A nanobody on a four-helix bundle: mutations at the binder interface

A phenylalanine on a helix of the target is the most distinctive residue of this site: a large, greasy ring at the centre of the surface the binder covers. The target is a bacterial four-helix bundle copper-binding protein, and the binder is a nanobody that meets it through all three of its complementarity-determining loops.

Target sequence: MSYIKQMFETHPVNPSSDHAVTIECITACYSCTEACNACADACLGEKEVAQMIECVRDCSDCADVCLATARIISRFTRTDFKLAGAQLRACIQACEICGTMCESHGAKMEHCRVCAEACRRCAKACEALLAE
Starting binder sequence: QVKLQQSGGGLVQPGGSLRLSCAASESFGGLYVRGWYRQAPGNQRELVATIMFPGGIEYADSVKGRFTISRDNAKNTVYLQMNNLEPGDTAVYYCNLLVFTLSGGDYDYWGQGTQVTVSS

Co-folded model of the target and the binder:
């Protein structure tokens, strides 16, 4: 998303400093939303769809959680981070579940391999915002 | 465990300037709040300035236009530039770091305190 960085840099609340970690998290979450939504639909199109039902569910959940996360983390006018922190933890969990599910299918189904890559990138990006 | 090491401070005449620094001993993630608080004898600790990441900067009304909070991410350091100092700014200044953990919840770290004295 070419506009993520521009919107960040022009925001009246956050006029300075390098925000690369936050921009990557927003970018990874939107990319994961797209990949998981498309992967869920691709799973429905497989000849062995009965074997893909859990993947459809996990990708659908992950797409929804990642979308909410990207939108929430994009808002800089908040007065605290309790909601954002909780959402980031939920997003990490959703990405781990979906990533693992998609990896189990990735050798046979290329759309699952691609989705798993997006999930792993997203989890890593969300983790970078939190302390260990 | 993150440790916060403060530096700067001292004695200054009214109208003078000082810069406080607060370095964190290690990295602490991209979602955090850094802040400066102060406490004069007999008073409660009060907020001076905060900077949220991602997010904005907030100042106490009494220091707006005179104090500037800033950070250097490469050094894990937050600064408080204090200009046009007044005797009412005399206090022990404390830096703060608030983080949000992978395991859930949040945690505050505090620096050791730095005396700022503005002669009357």

The phenylalanine is Phe81 of the target. In the starting design, binder residues Leu31 and Val33 (CDR1), Met52 and Pro54 (CDR2) and Phe100 (CDR3) all rest against it. Around this core, the binder's Gly30, Leu31, Phe100 and Leu102 form backbone hydrogen bonds with the target's C-terminal stretch, residues 128 to 131, while Glu127, Glu132 and Arg89 add charge at the edge. Structures and binding effects alike are computed from models, and no experiment has tested them. Each trial is compared with the reference, the best design so far, which at first is the starting design.

The first trial makes the mutation Leu102Gly in CDR3, and it is predicted to be severely harmful. In the reference, Leu102 lies against Glu127, Leu130 and Glu132 of the target and shares a backbone hydrogen bond with Ala131. With glycine, the model finds no dependable placement for the complex. A likely reason is that glycine has no side chain to cover this patch. The reference is unchanged.

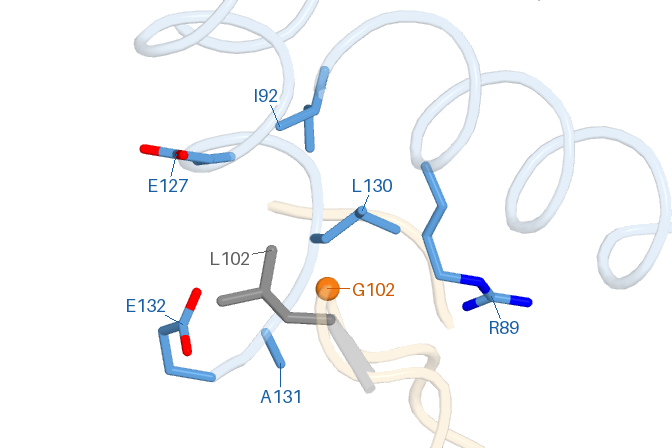
Close-up of Leu102Gly, old side chain gray and new one orange, with target residues including Glu127, Leu130 and Glu132 in blue. Here and below, any dashes link polar atoms that lie close in one sampled model; the text follows the consensus of the predictions, so the two can differ.

The second trial places isoleucine at the same position, Leu102Ile, and the mutation is predicted to be harmless, with binding about equal to the reference. Ile102 keeps every contact of Leu102, including the backbone bond with Ala131. This is plausible for two hydrophobic side chains of the same size. With no gain predicted, leucine stays in the reference.

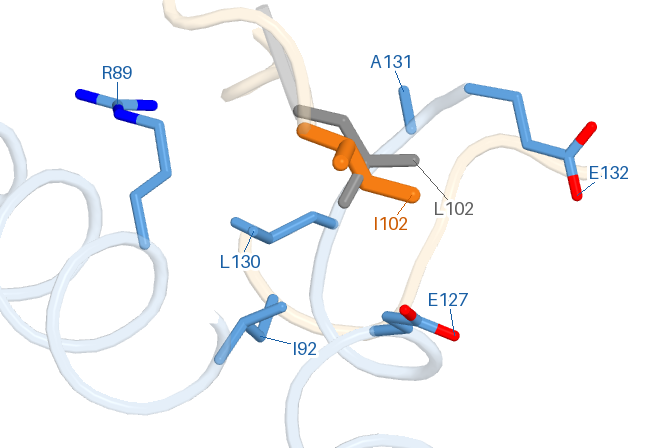
Close-up of Leu102Ile, with target residues including Glu127, Leu130 and Glu132.

The third trial is Thr101Trp, one residue earlier in CDR3, and it is predicted to destabilize the complex strongly. Thr101 touches the target only through a backbone hydrogen bond to Arg89, so its side chain contributes little. The tryptophan variant yields no reliable pose, perhaps because so bulky a ring is hard to accommodate here. The mutation is not kept.

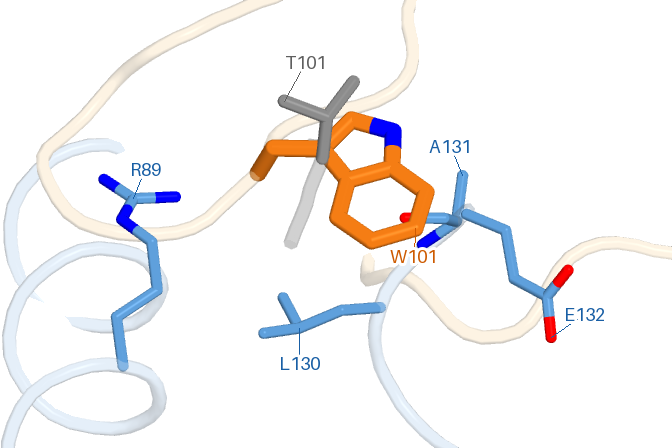
Close-up of Thr101Trp, the variant laid onto the earlier design's pose, with target residues Arg89, Leu130, Ala131 and Glu132.

The fourth trial turns to CDR2 with Pro54Asp, and the predicted effect is strongly negative. Pro54 sits against Thr22, Phe76 and Phe81 of the target. A negative charge is probably a poor partner for two phenylalanine rings, and the modelled complex loses its defined arrangement. Proline remains.

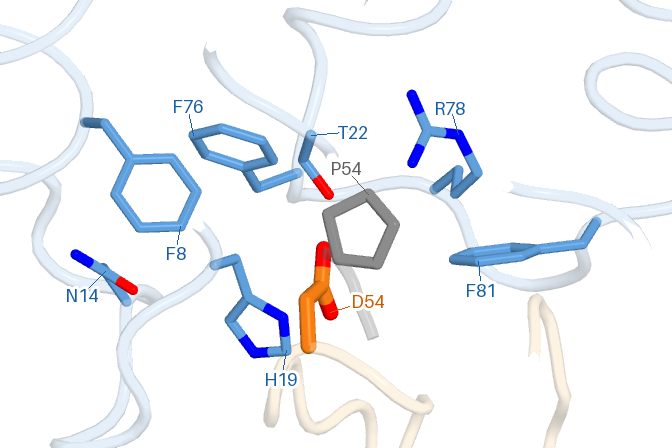
Close-up of Pro54Asp, with target residues including Thr22, Phe76 and Phe81.

The fifth trial combines two CDR1 mutations, Gly29Ala and Leu31Val, and the pair is computed to be highly unfavorable. Gly29 only grazes the target's C-terminal stretch, whereas Leu31 covers Phe81 and Leu129 and forms a backbone hydrogen bond with Leu129. Valine is smaller than leucine and may cover less, but no trustworthy pose emerges and the two effects cannot be separated. Neither mutation is retained.

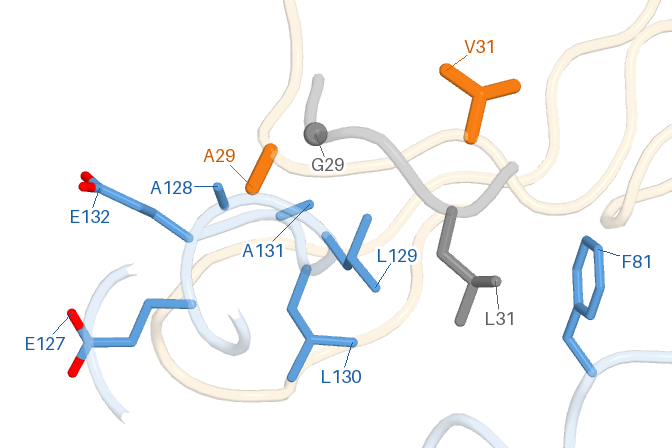
Close-up of Leu31Val and Gly29Ala, the variant laid onto the earlier design's pose, with target residues including Phe81, Ala128 and Leu129.

The sixth trial returns to CDR2 with Pro54Ile, which is predicted to bind far more weakly than the reference. Isoleucine is hydrophobic, like the Phe76 and Phe81 surface that proline touches, yet the model cannot place the complex with confidence. Greasiness alone is evidently not enough in the prediction; proline's rigid ring may matter. The reference stands.

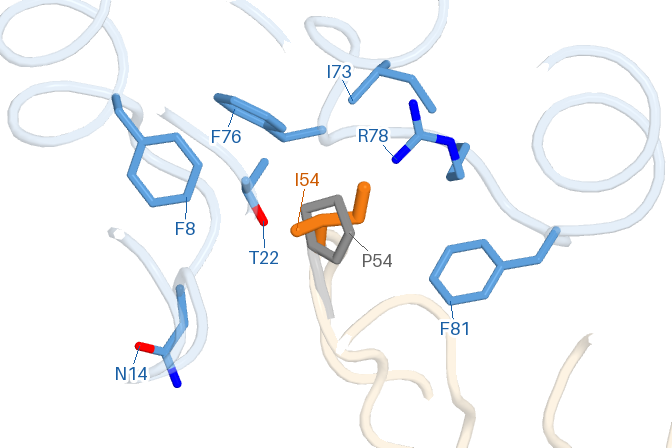
Close-up of Pro54Ile, with target residues including Thr22, Phe76 and Phe81.

The seventh trial pairs Tyr32Val in CDR1 with Phe100Asn in CDR3, and together they are predicted to be very harmful. Tyr32 makes only slight contact with Phe81, but Phe100 lies squarely on it and shares a backbone hydrogen bond with Ala131. Asparagine is polar and lacks an aromatic ring, which may explain part of the loss. The pose is again undefined, the shares of the two mutations are unknown, and both are dropped.

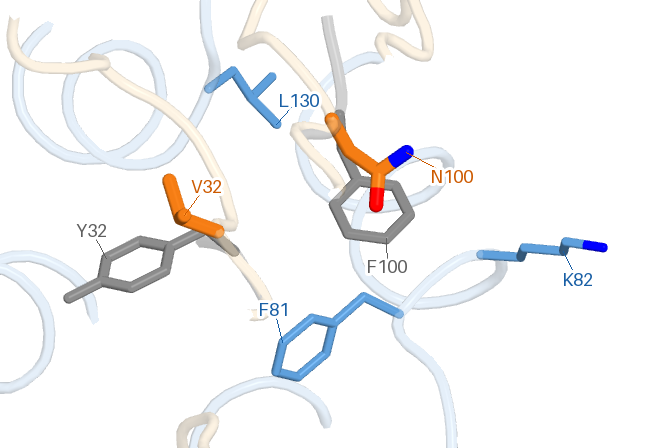
Close-up of Phe100Asn and Tyr32Val, the variant laid onto the earlier design's pose, with target residues Phe81, Lys82 and Leu130.

The eighth trial is Leu102Arg, and it is predicted to bind more tightly, so arginine is carried forward into a new reference. Arg102 stays against Glu127 and keeps the backbone bond with Ala131, though it gives up Leu130 and Glu132. The backbone bonds of Gly30 also disappear, while Arg71 of the binder framework reaches Ser16. The attraction between arginine's positive charge and the acidic Glu127 is a reasonable explanation.

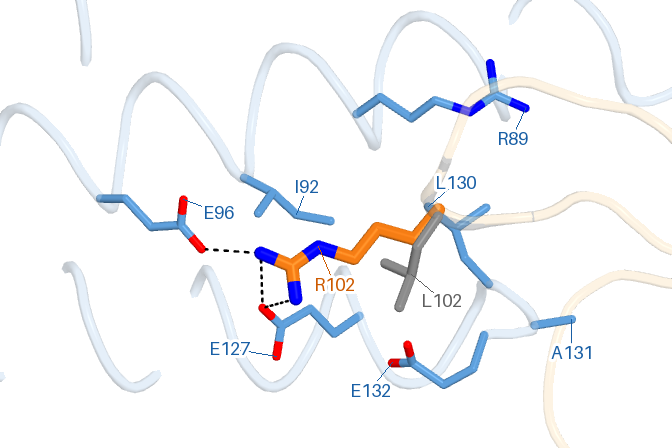
Close-up of Leu102Arg, with target residues including Arg89, Glu127 and Glu132.

The ninth trial changes two CDR3 neighbors, Phe100Tyr and Thr101Arg, and the predicted effect is positive; both join the reference. Phe100 touched Phe81 and Lys82, and Tyr100 adds Gly85, Ala86, Arg89 and Leu130 while keeping its backbone bond with Ala131. Arg101 loses the backbone bond to Arg89 and makes only light contacts. Gly30 regains its bonds with Ala128 and Leu129. Tyrosine's wider contact suggests that it helps, but the pair is not separated.

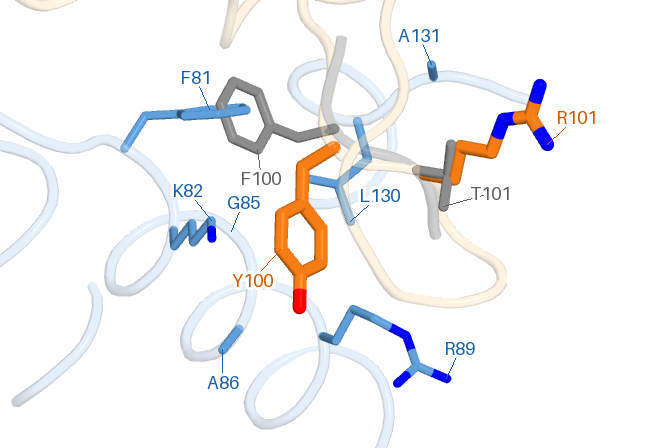
Close-up of Phe100Tyr and Thr101Arg, with target residues including Phe81, Gly85, Arg89 and Leu130.

The tenth trial joins Leu31Met in CDR1 to Gly56Ile in CDR2, and the combination is predicted to destabilize the complex severely. Leu31 now covers Phe81, Ala84 and Leu129, while Gly56 lies only loosely near Val13, Asn14 and Phe76. Isoleucine adds bulk where there was none, a possible source of trouble, but the model gives no firm pose to examine. Neither mutation is kept.

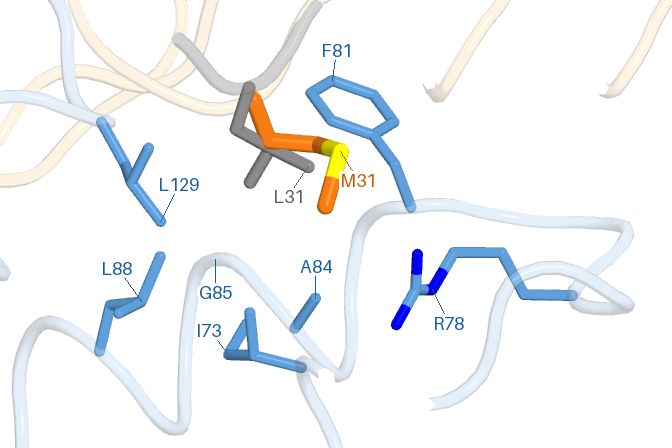
Close-up of Leu31Met, the variant laid onto the earlier design's pose, with target residues including Phe81, Ala84 and Leu129.

The eleventh trial combines Gly29Lys in CDR1 with Pro54Leu in CDR2, and it is computed to be unfavorable. Pro54 rests on Thr22 and Phe76 and has a backbone hydrogen bond to Arg78. In the variant the whole binder sits differently: Leu54 meets Leu129 and Glu132 instead, and Lys29 finds no lasting partner. Because the pose shifts, the contacts do not show which mutation is responsible. The reference is unchanged.

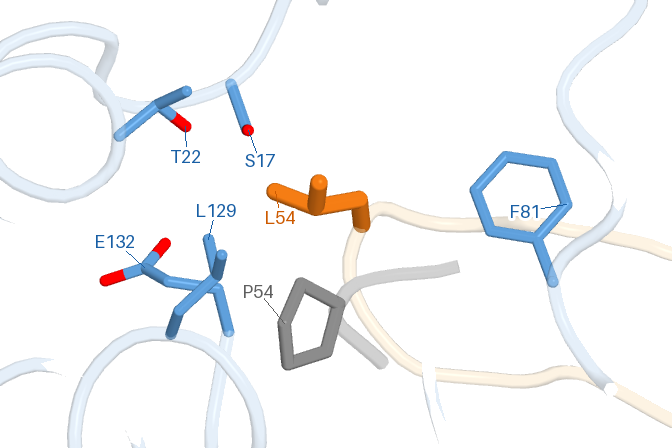
Close-up of Pro54Leu, the old binder laid onto the new pose, with target residues including Thr22, Leu129 and Glu132.

The twelfth trial makes Gly30Met in CDR1 and Ser103Glu in CDR3, and the pair is predicted to bind more weakly. Met30 gains contact with Val21 and Leu129 but loses the backbone bond with Ala128. Glu103 touches Arg89 as lightly as serine did, despite the opposite charges. Framework residue Asn73 also loses its hydrogen bond to Asp18. The added side chains apparently do not repay these losses, and both mutations are set aside.

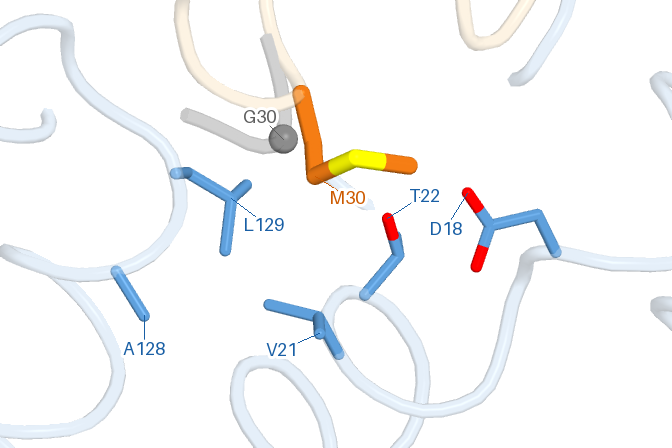
Close-up of Gly30Met, with target residues including Val21, Ala128 and Leu129.

The thirteenth trial tests Ser103Ile alone, and it is predicted to be severely harmful. Ser103 brushes Arg89; isoleucine has no steady contact with the target, and a hydrophobic side chain is a poor match for that charge. Asn73 loses Asp18, and Arg102 loses its packing against Ala131. These changes seem too modest to explain the full size of the loss. Serine stays.

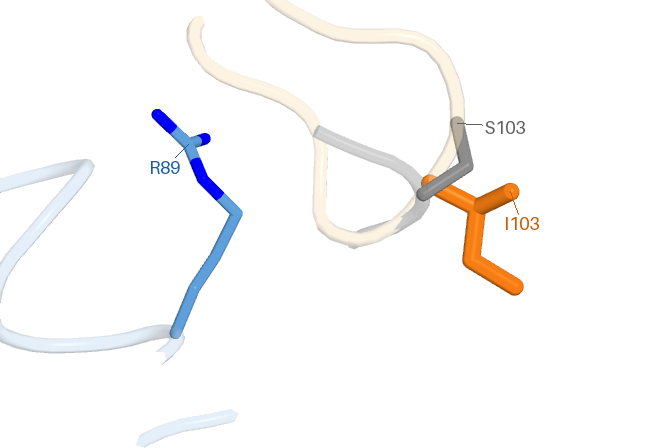
Close-up of Ser103Ile, with target residue Arg89.

The fourteenth trial is Pro54Leu by itself, and its predicted effect is negative. Leu54 still touches Phe76 but loses Thr22 and the backbone bond to Arg78, while nearby Phe53 leaves His19. Leucine's extra size brings no extra contact. Since this mutation is unfavorable alone, it may account for at least part of the loss seen with Gly29Lys. Proline is kept.

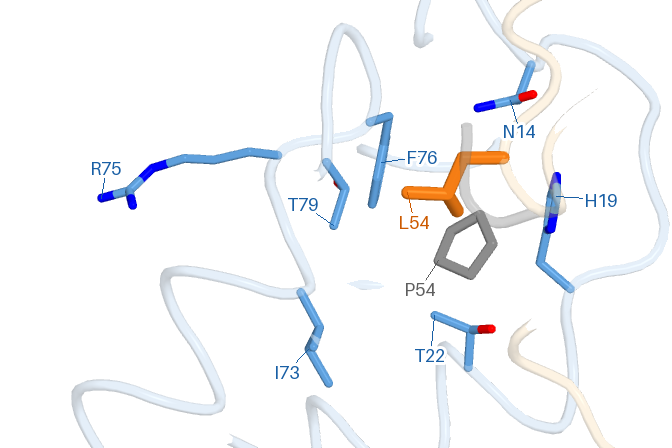
Close-up of Pro54Leu, with target residues including His19, Thr22 and Phe76.

The fifteenth trial isolates Leu31Met, and it is predicted to destabilize the complex, though less drastically than when paired with Gly56Ile. Met31 keeps Phe81, Ala84 and the backbone bond with Leu129, but its side chain trades Leu129 for Leu88. Both backbone bonds of Gly30 vanish, and Phe53 leaves His19. Methionine's greater flexibility may suit this spot less well. The comparison also suggests that Gly56Ile adds harm of its own. Leucine stays.

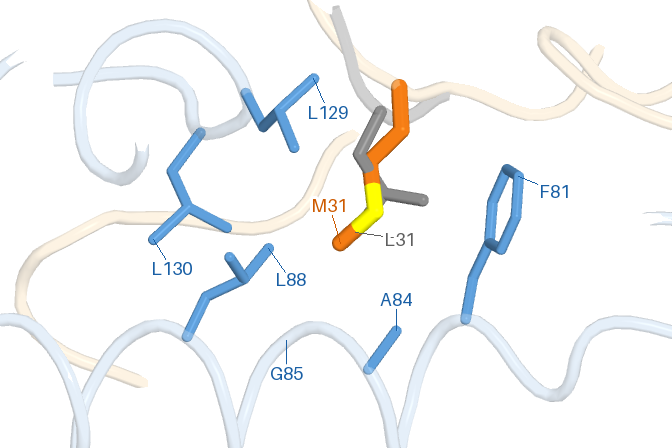
Close-up of Leu31Met, with target residues including Phe81, Ala84, Leu88 and Leu129.

The sixteenth trial pairs Leu31Lys with Arg102Pro, and it is computed to be highly unfavorable. Arg102 now forms a salt bridge with Glu132, a side-chain hydrogen bond to the backbone of Glu127 and backbone bonds with Arg89 and Ala131. Proline cannot supply the charge, and lysine brings charge to the hydrophobic surface under Leu31. Either could plausibly hurt, but no clear pose remains to divide the blame. Both are rejected.

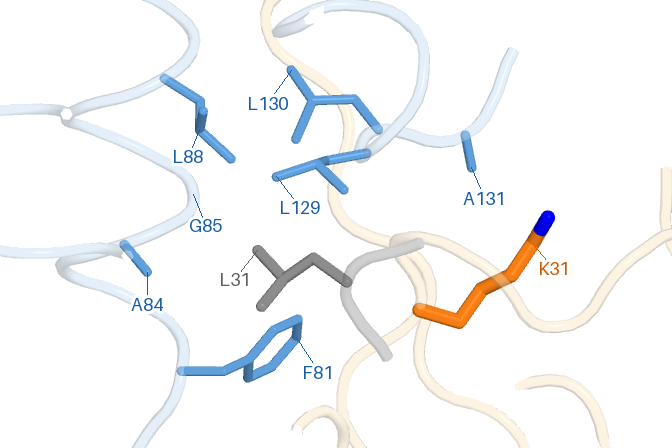
Close-up of Leu31Lys, the variant laid onto the earlier design's pose, with target residues including Phe81, Ala84 and Leu129.

The seventeenth trial combines Pro54Ile with Arg101Thr, and it is predicted to bind far more weakly. Ile54 keeps Thr22 and Phe76 but loses the backbone bond to Arg78. Thr101 recovers its backbone bond to Arg89, which does not rescue the design, and Asn73 loses its bond to Asp18. Pro54Ile was already strongly unfavorable alone, so the share of Arg101Thr stays unknown. The reference is retained.

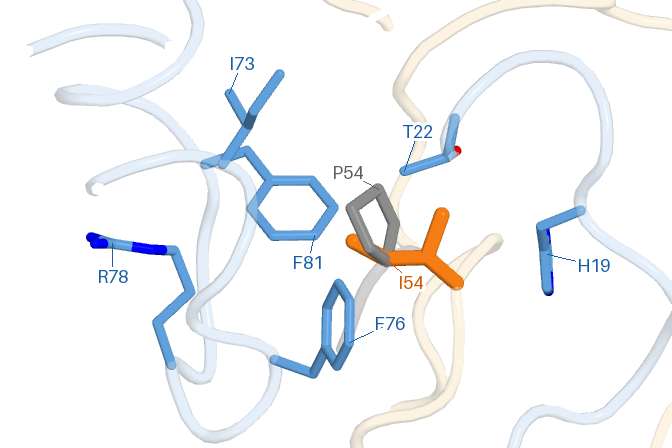
Close-up of Pro54Ile, with target residues including Thr22, Phe76 and Arg78.

The eighteenth trial makes Pro54Ala in CDR2 and Asp106His in CDR3, and the pair is predicted to be harmful. Ala54 holds on to Phe76 but loses Thr22 and the bond to Arg78, as expected of a smaller side chain. His106 leaves Phe81 for Lys82, with which it forms a hydrogen bond. The two effects are not separated, and neither mutation is adopted.

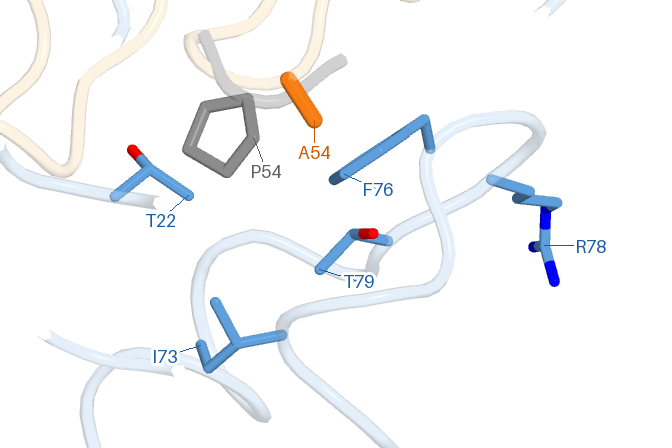
Close-up of Pro54Ala, with target residues including Thr22, Phe76 and Arg78.

The best design is therefore the starting nanobody with Phe100Tyr, Thr101Arg and Leu102Arg. It is predicted to bind much more tightly than the start, although its modelled interface is only moderately certain.

Final binder sequence: QVKLQQSGGGLVQPGGSLRLSCAASESFGGLYVRGWYRQAPGNQRELVATIMFPGGIEYADSVKGRFTISRDNAKNTVYLQMNNLEPGDTAVYYCNLLVYRRSGGDYDYWGQGTQVTVSS

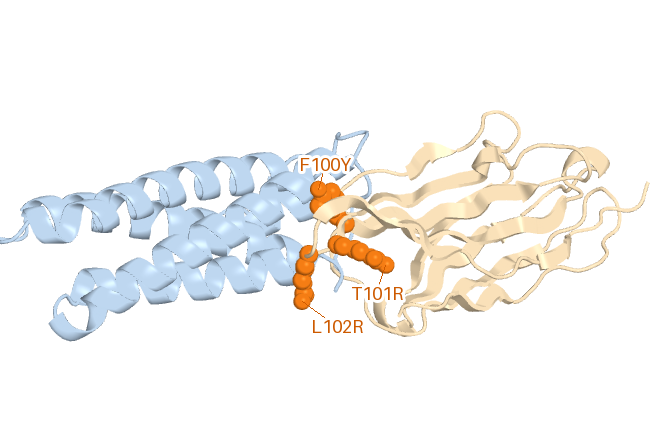
The whole final complex, target pale blue and binder pale orange, with the side chains that differ from the start as orange spheres.

Taken together, the predictions favor a binder that covers Phe81 with hydrophobic and aromatic side chains and places positive charge beside the acidic end of the site. At position 102, arginine suits Glu127 and Glu132 best; leucine and isoleucine are equivalent but weaker choices, and glycine should be avoided. At position 100, an aromatic residue is favored, with tyrosine reaching more of the target than phenylalanine, though its benefit was seen only together with Arg101. Position 101 accepts arginine in that pair, but not tryptophan.

Position 54 favors proline: aspartate, isoleucine and leucine are each unfavorable alone, and alanine fares poorly alongside Asp106His. Position 31 favors leucine over methionine, and the pairs containing valine or lysine also do badly. Serine is preferred to isoleucine at 103. Glycines 29, 30 and 56 are best left alone, a more tentative lesson because they were changed only in combination.